# Substitutions in a minibinder against a Cysteiniphilum nucleotidyltransferase domain protein

The target is a polymerase beta nucleotidyltransferase domain-containing protein from Cysteiniphilum.

Target sequence: MMNYGLNNYHIDEIHAILSLFPEIKTAVLFGSRAMGNYKEASDIDIALIGKEINFKVLINLKDQFENSNIPYFVDLVDYQTIASEALLEHIDEVGIIIYNSPSAD

Starting binder: PPPNPAAMRLLKLALDEMRRIGPGNPEMEAVAAELVAESGDPEAADLLEEFLREHGVEPSEESIAAIEEVR

The predicted pose of the binder on its target:
């Protein structure tokens, strides 16, 4: 199983939290964990994809992660609002899809 | 009715994110105002008012209404 410095319980909890929000269609891991150069306490960097994602969804999602058993800071960005071309290129080049909404069926 | 601590917690997260992204975004301010109103807590009004003052943002009509509602 893929782990990116995360155990299966952390990955399962990330999926469970993301599934609470139907607005989120895809989640993409990026940053040091996606590149494989993370440290033990590195943040979890996740780009969220979905046309209905807005600020309210983002804040509620941040709250879910802060009240979770995940011991790392989860840094969340809304892919459609990223202004930095360097960040977009990074996500497009090294990003790893870690979640697809089950309702995509 | 008693204050809503979940709305207060979400307001604090919203204000923190607005500081990071940019405090003058009217769509984000509207969410913060909604959370102030949902909180039912005068402290939430104080937090939003102070945030807008600190960043030189003229409060929207929605922010003013939410602040007045909980005070």

Every structure and every effect on binding described here is computed, not measured.

Step 1. Checked in silico, L10M+V31T looks like a downgrade from the starting binder, our baseline. In the binder's first helix, Met10 keeps the leucine's contacts with target Asn60 and Asp63 and adds Ile59. In its second, Thr31 meets target Phe55 and Lys56 as the valine did. A hydroxyl may be unwelcome beside the phenyl ring, but the contacts themselves show no loss.

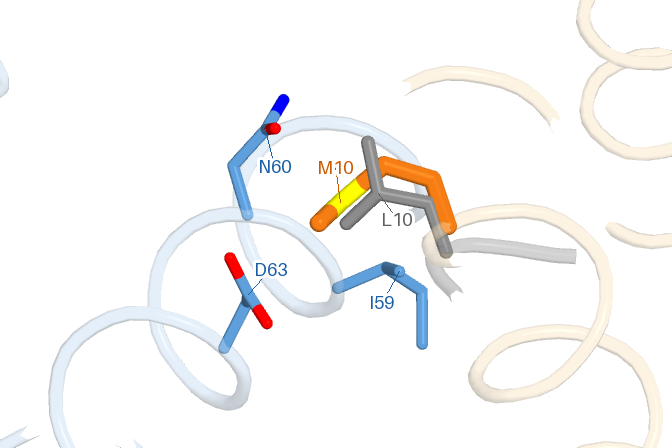
L10M beside target Ile59, Asn60 and Asp63, with the old side chain in gray, the new one in orange and target residues in blue. Only one of the repeated predictions is pictured each time, with dashes for its possible hydrogen bonds; the description keeps to bonds found in a majority of the models.

Step 2. Introduced into the binder, R9Y+E17Y gives a predicted affinity that is badly compromised. The variant cannot be placed reliably on the target. In the baseline, Arg9 forms a salt bridge with target Asp63, while Glu17 forms one with Lys62 and leans against Phe55. Neutral tyrosines can replace neither charge pair, which may be why the pose is lost.

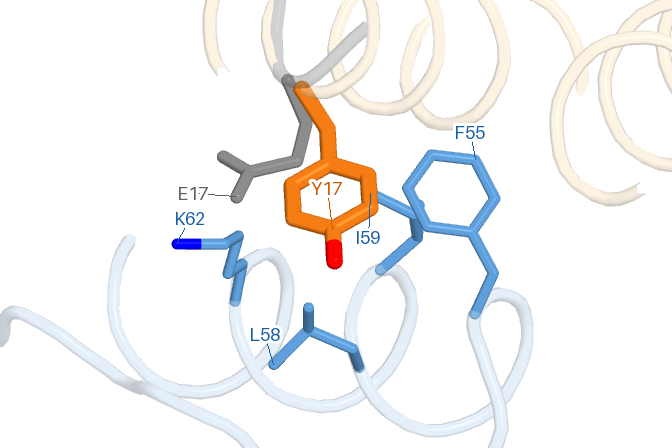
E17Y laid onto the earlier design's pose, with target Phe55, Leu58, Ile59 and Lys62.

Step 3. Introducing L10K+A14K sharply lowers predicted affinity. Again no dependable pose emerges. The binder's Leu10 lay against target Asn60 and Asp63, and its Ala14 against Phe55 and Ile59. A long, charged lysine seems especially ill suited to that second, hydrophobic site, though the pair does not tell us which change costs more.

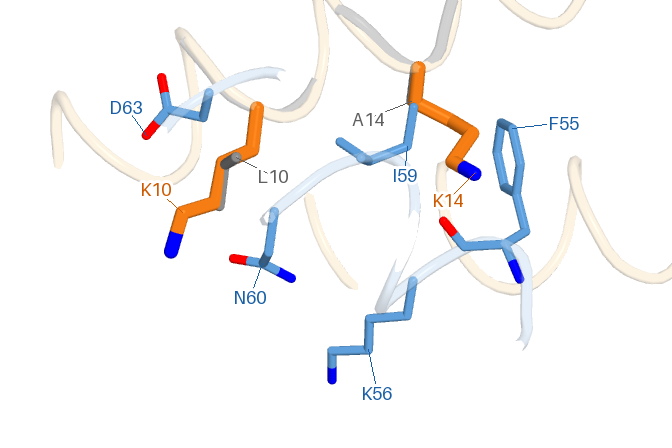
L10K+A14K laid onto the earlier design's pose, near target Phe55, Ile59, Asn60 and Asp63.

Step 4. Predicted binding with L13E+R20E worsens greatly. The binder's Arg20 sits near the like charge of target Lys62, so reversing it looks reasonable on paper. However, Leu13 rests against target Asp63, and a glutamate there would bring two acids together. With no trustworthy pose for the variant, that repulsion remains a guess.

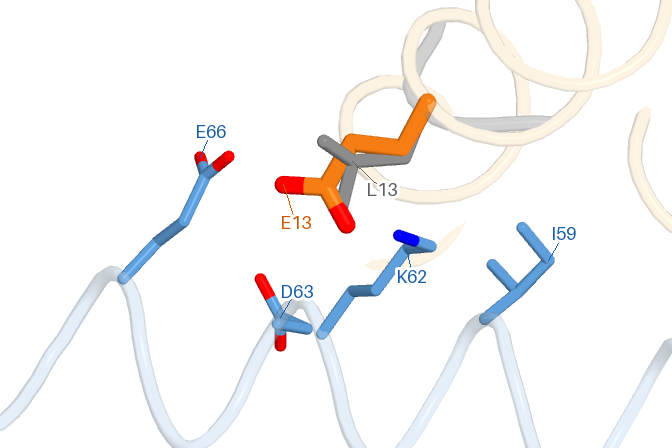
L13E laid onto the earlier design's pose, with target Ile59, Lys62, Asp63 and Glu66.

Step 5. Grafting I21V+L35Y onto the baseline improves its modelled grip on the target. Binder position 21 makes no lasting contact with either side chain. Leu35, in the second helix, made none either, but Tyr35 reaches target Lys56 and Ile59 and hydrogen-bonds to Asn60. A ring with a polar tip suits this mixed surface and is the likelier source of the gain, though it is not tested alone. Both substitutions enter the baseline.

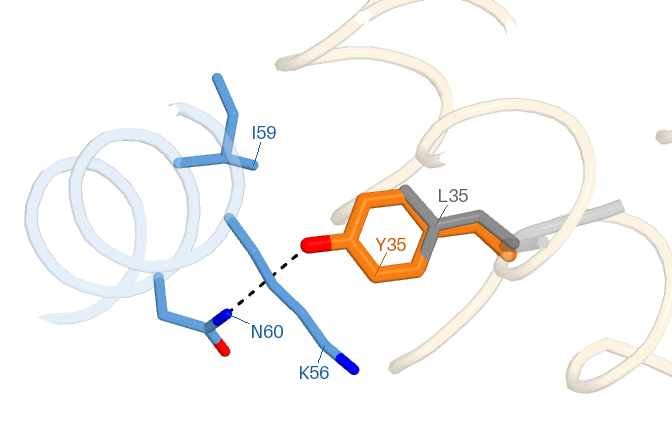
L35Y with target Lys56, Ile59 and Asn60.

Step 6. In silico, E17D+E34D looks like a major downgrade. Both binder acids keep their charge but lose a methylene. Asp17 still pairs with target Lys62, without lying along it as the glutamate did, and Asp34 only grazes Lys56, losing that salt bridge. Binder Val31 also slips off Lys56, while Leu13 picks up Ile59. Reach appears to matter as well as charge.

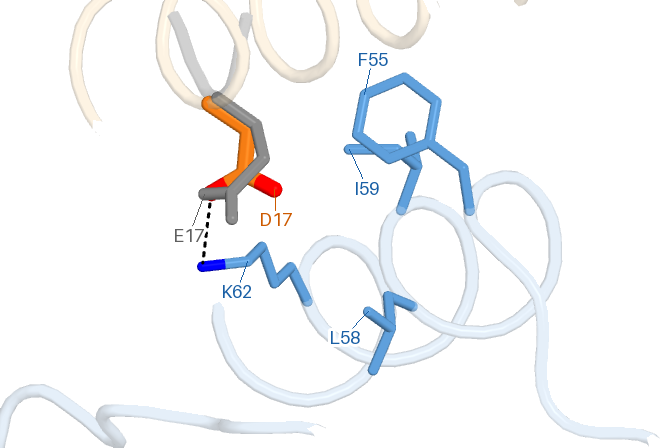
E17D with target Phe55, Leu58, Ile59 and Lys62.

Step 7. Once in the binder, M28H+E29Q gives an improved predicted affinity. His28, in the second helix, takes over the methionine's contact with target Phe55, and position 29 stays clear of the target. The imidazole may fit the phenyl ring better, or removing a negative charge may help, but the contacts cannot distinguish these. The pair joins the baseline.

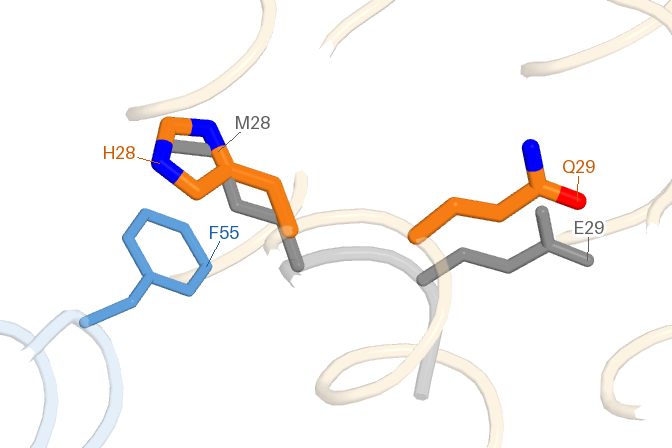
M28H+E29Q with target Phe55.

Step 8. Introducing E17Y+E27I lowers the binder's computed affinity. Glu17 now lies against target Phe55, Leu58, Ile59 and Lys62. Tyr17 keeps Phe55 and Ile59 and hydrogen-bonds to the backbone of Leu76, but gives up Leu58 and the Lys62 salt bridge, apparently a poor trade. Binder Ile27 also loses the glutamate's faint contact with target Asn54 and Phe55.

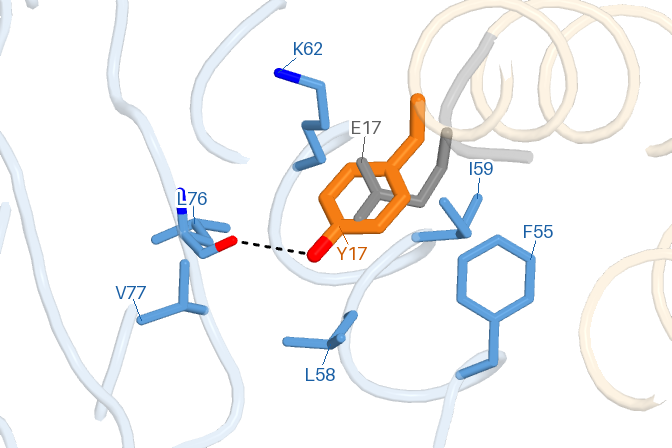
E17Y with target Phe55, Leu58, Ile59, Lys62, Leu76 and Val77.

Step 9. With L13F+A14I, binding is predicted to worsen severely. No convincing complex is found. In the baseline, Leu13 meets target Asp63, and Ala14 fits against Phe55 and Ile59. Both replacements are hydrophobic but bulkier, so I suspect they keep the binder's first helix from seating closely.

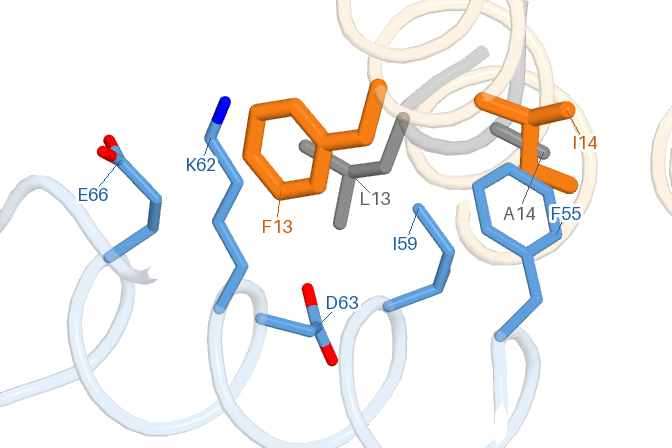
L13F+A14I near target Phe55, Ile59, Lys62, Asp63 and Glu66.

Step 10. Grafting L10A+Y35D onto the baseline greatly loosens its predicted grip. The binder's Leu10 spans target Ile59, Asn60 and Asp63, whereas Ala10 just brushes Ile59. Tyr35, which in this baseline touches only Ile59, becomes an aspartate with no stable contact. Both helices thus withdraw cover from the same hydrophobic side chain, a plausible cause of the drop.

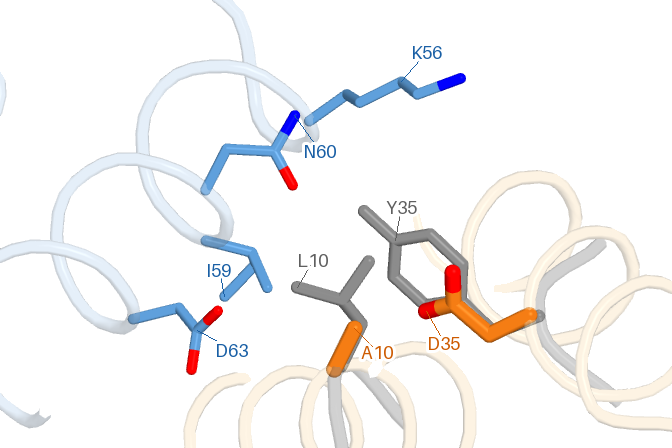
L10A+Y35D with target Lys56, Ile59, Asn60 and Asp63.

Step 11. Checked computationally, R9K+E27Q looks like a wash. The binder's Lys9 preserves the salt bridge to target Asp63, adds another to Glu66 and hydrogen-bonds to Asn67. Gln27 drops a marginal contact with target Asn54 and Phe55. Either basic residue seems to suit the acidic patch, but the extra polar contacts bring no net gain, and the baseline stays.

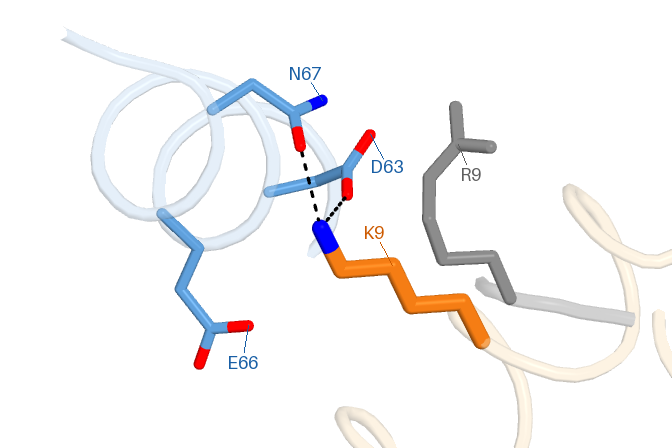
R9K with target Asp63, Glu66 and Asn67.

Step 12. Built into the binder, L13A+R20Y leaves predicted affinity heavily compromised. Ala13 loses the leucine's contact with target Asp63 and only skims Ile59. Tyr20 removes the like charge near target Lys62 but finds no partner of its own. Any electrostatic relief may be outweighed by the gap left at position 13.

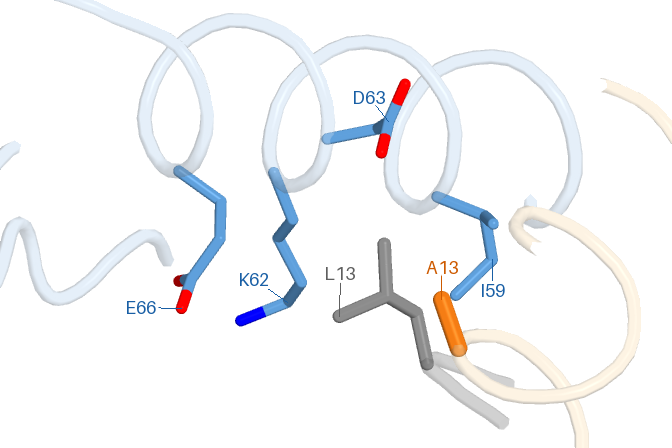
L13A with target Ile59, Lys62, Asp63 and Glu66.

Step 13. Introducing M18W+E34D lowers modelled affinity a great deal. The binder's Met18 sat against target Phe55, which the larger Trp18 hardly reaches, perhaps because the rigid indole cannot follow the methionine's path. Asp34 keeps the salt bridge to target Lys56 this time, and binder Glu27 gains contact with Phe55, including a backbone hydrogen bond. The tryptophan is the visible suspect, but E34D also featured in the large drop at step 6.

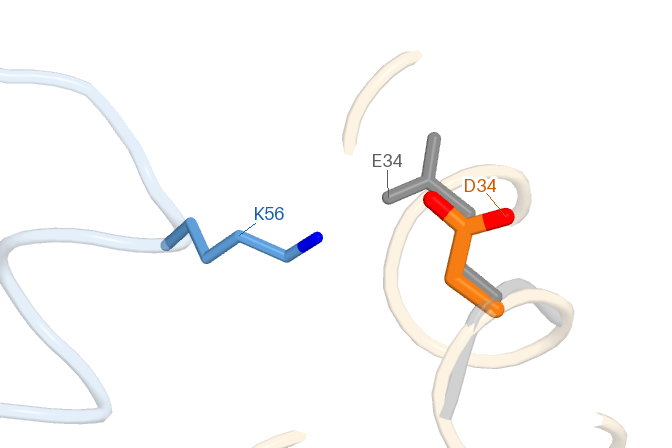
E34D with target Lys56.

Step 14. Computed binding with L13A+E34L worsens markedly. Ala13 again lets go of target Asp63 and makes only glancing contact with Ile59. Binder Leu34 touches target Lys56 but cannot pair with its charge. A second large loss involving L13A suggests that the leucine's bulk matters, although the broken salt bridge could contribute here.

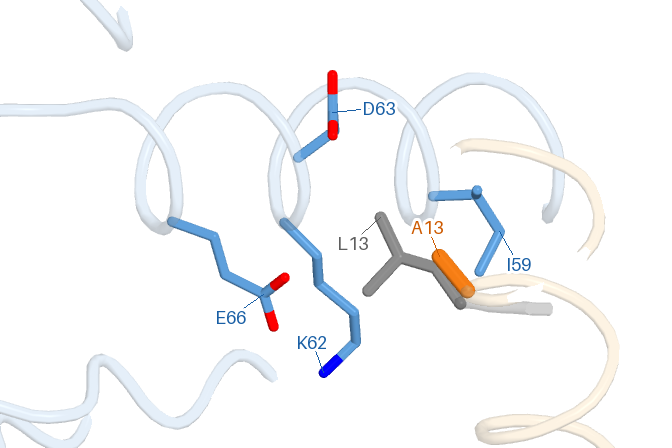
L13A with target Ile59, Lys62, Asp63 and Glu66.

Step 15. Grafting P5R+H28A onto the baseline loosens its predicted hold. Binder position 5 is away from the target before and after. Ala28 still touches target Phe55, but with only a methyl group in place of a ring. Binder Glu27 gains packing and a backbone hydrogen bond at Phe55, while Leu10 loses Ile59, so the binder may be settling differently around the smaller residue.

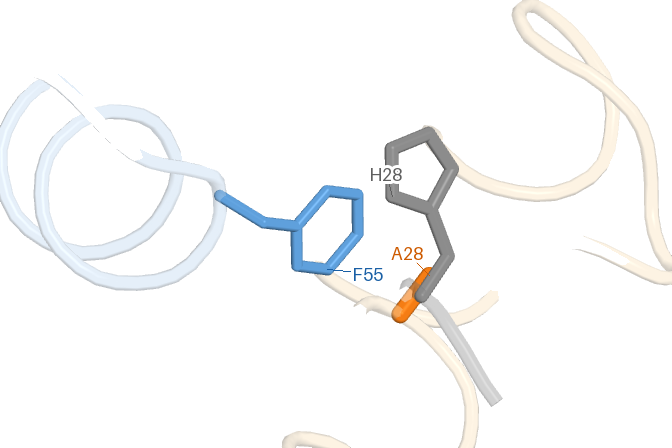
H28A with target Phe55.

Step 16. Tested in silico, R9Y+E17L looks like a downgrade. Binder Tyr9 hydrogen-bonds to target Asp63, and Leu17 keeps the glutamate's packing against Phe55, Leu58, Ile59 and Lys62, yet both salt bridges are gone. Binder Arg20 picks up target Asp75, while Leu10 loses Ile59, Asn60 and Asp63. Similar packing seems not to make up for the missing charges.

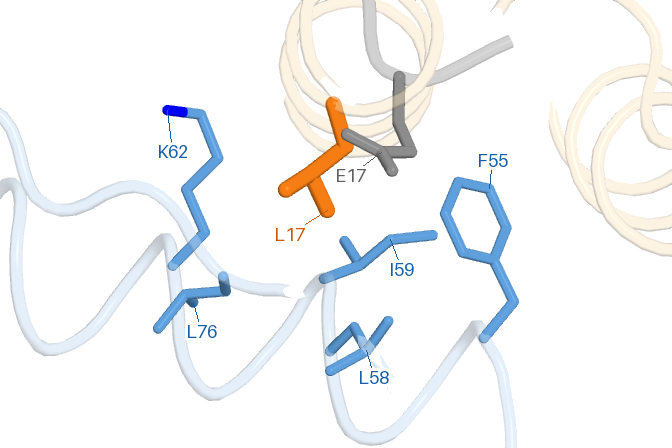
E17L with target Phe55, Leu58, Ile59, Lys62 and Leu76.

Step 17. Introduced into the binder, L10R+H28P gives a reduced predicted affinity. Arg10 forms a salt bridge with target Asp63 but abandons Ile59 and Asn60, and neighbouring Arg9 loses its packing against Asp63, as though the arginines compete. Pro28 still touches target Phe55, though proline may strain the second helix. Binder Tyr35 regains its hydrogen bond to Asn60, to no net benefit.

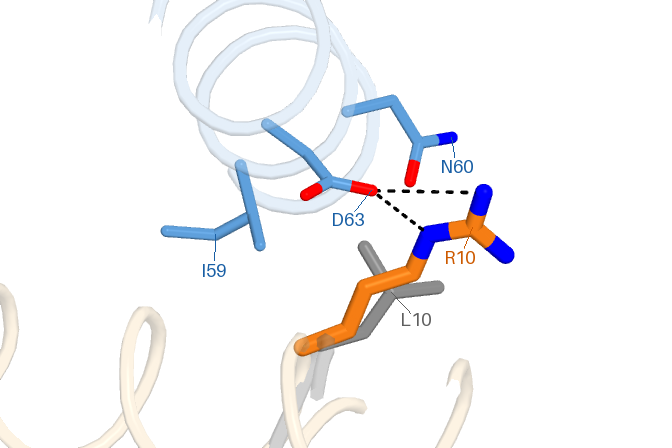
L10R with target Ile59, Asn60 and Asp63.

Step 18. Introducing R9P+A14V lowers the expected affinity. The binder's Pro9 forfeits the salt bridge and all contact with target Asp63. Val14 still meets target Phe55 and Ile59, but binder Leu10 loses Ile59 and Glu17 no longer lies against Leu58 and Lys62, even as Tyr35 hydrogen-bonds to Asn60. The branched valine may prop the first helix away, or the proline may distort it.

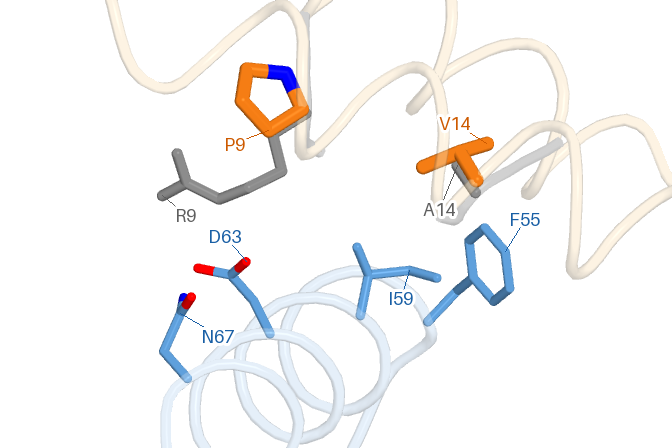
R9P+A14V with target Phe55, Ile59, Asp63 and Asn67.

Step 19. Predicted binding with G40R+R71Q improves. Both positions lie in binder loops, the second at the C-terminus, and neither makes sustained contact with the target before or after. The interface offers no explanation, though an effect on the binder's own fold is possible. The pair is carried into the baseline.

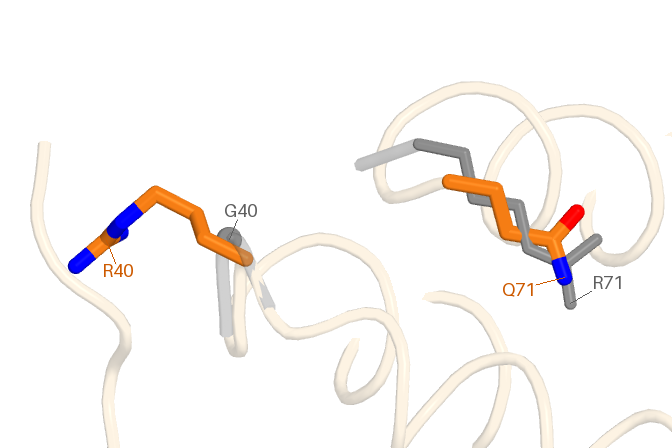
G40R+R71Q, with no target residue close enough to be drawn.

The best design overall is I21V+M28H+E29Q+L35Y+G40R+R71Q. It is predicted to bind far better than the starting binder, and its interface is modelled with confidence.

Final binder: PPPNPAAMRLLKLALDEMRRVGPGNPEHQAVAAEYVAESRDPEAADLLEEFLREHGVEPSEESIAAIEEVQ

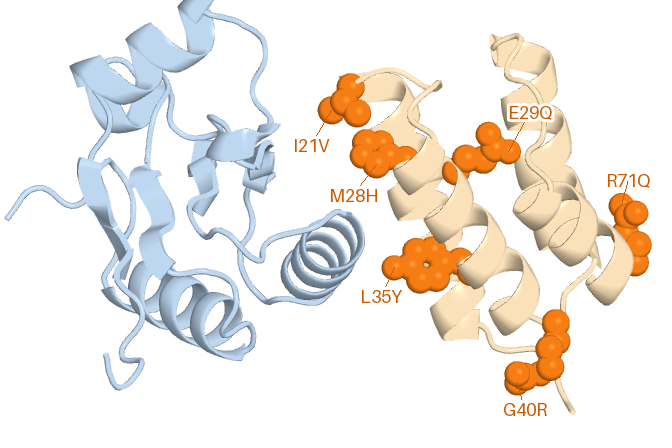
The whole final complex, with the target in pale blue, the binder in pale orange and side chains that differ from the start as orange spheres.

What the predictions favor is close cover of one target helix, centred on Phe55 and Ile59, with complementary charges around it. On the binder's first helix, that means leucines at 10 and 13, a small alanine at 14 and a flexible methionine at 18. On the second, it means Val31 and His28 against Phe55, and Tyr35 reaching to Ile59. Because substitutions came in pairs, these preferences are inferred, and they are best supported where several variants agree, as at 10, 13, 14 and 17.

For charge, the models favor arginine or lysine at binder position 9, facing target Asp63, and glutamates at 17 and 34, facing Lys62 and Lys56. Glu17 appears to serve twice, since its aliphatic stem also lies against the hydrophobic patch. Binder Arg20 can stay despite the nearby Lys62, and in the final model it hydrogen-bonds to the backbone of target Leu76.

The predictions argue against enlarging position 14, shrinking or charging 10 and 13, shortening or neutralizing the two glutamates, and placing proline at helical contact positions. An added hydrogen bond or salt bridge is no assurance of better predicted binding, particularly when it costs existing packing.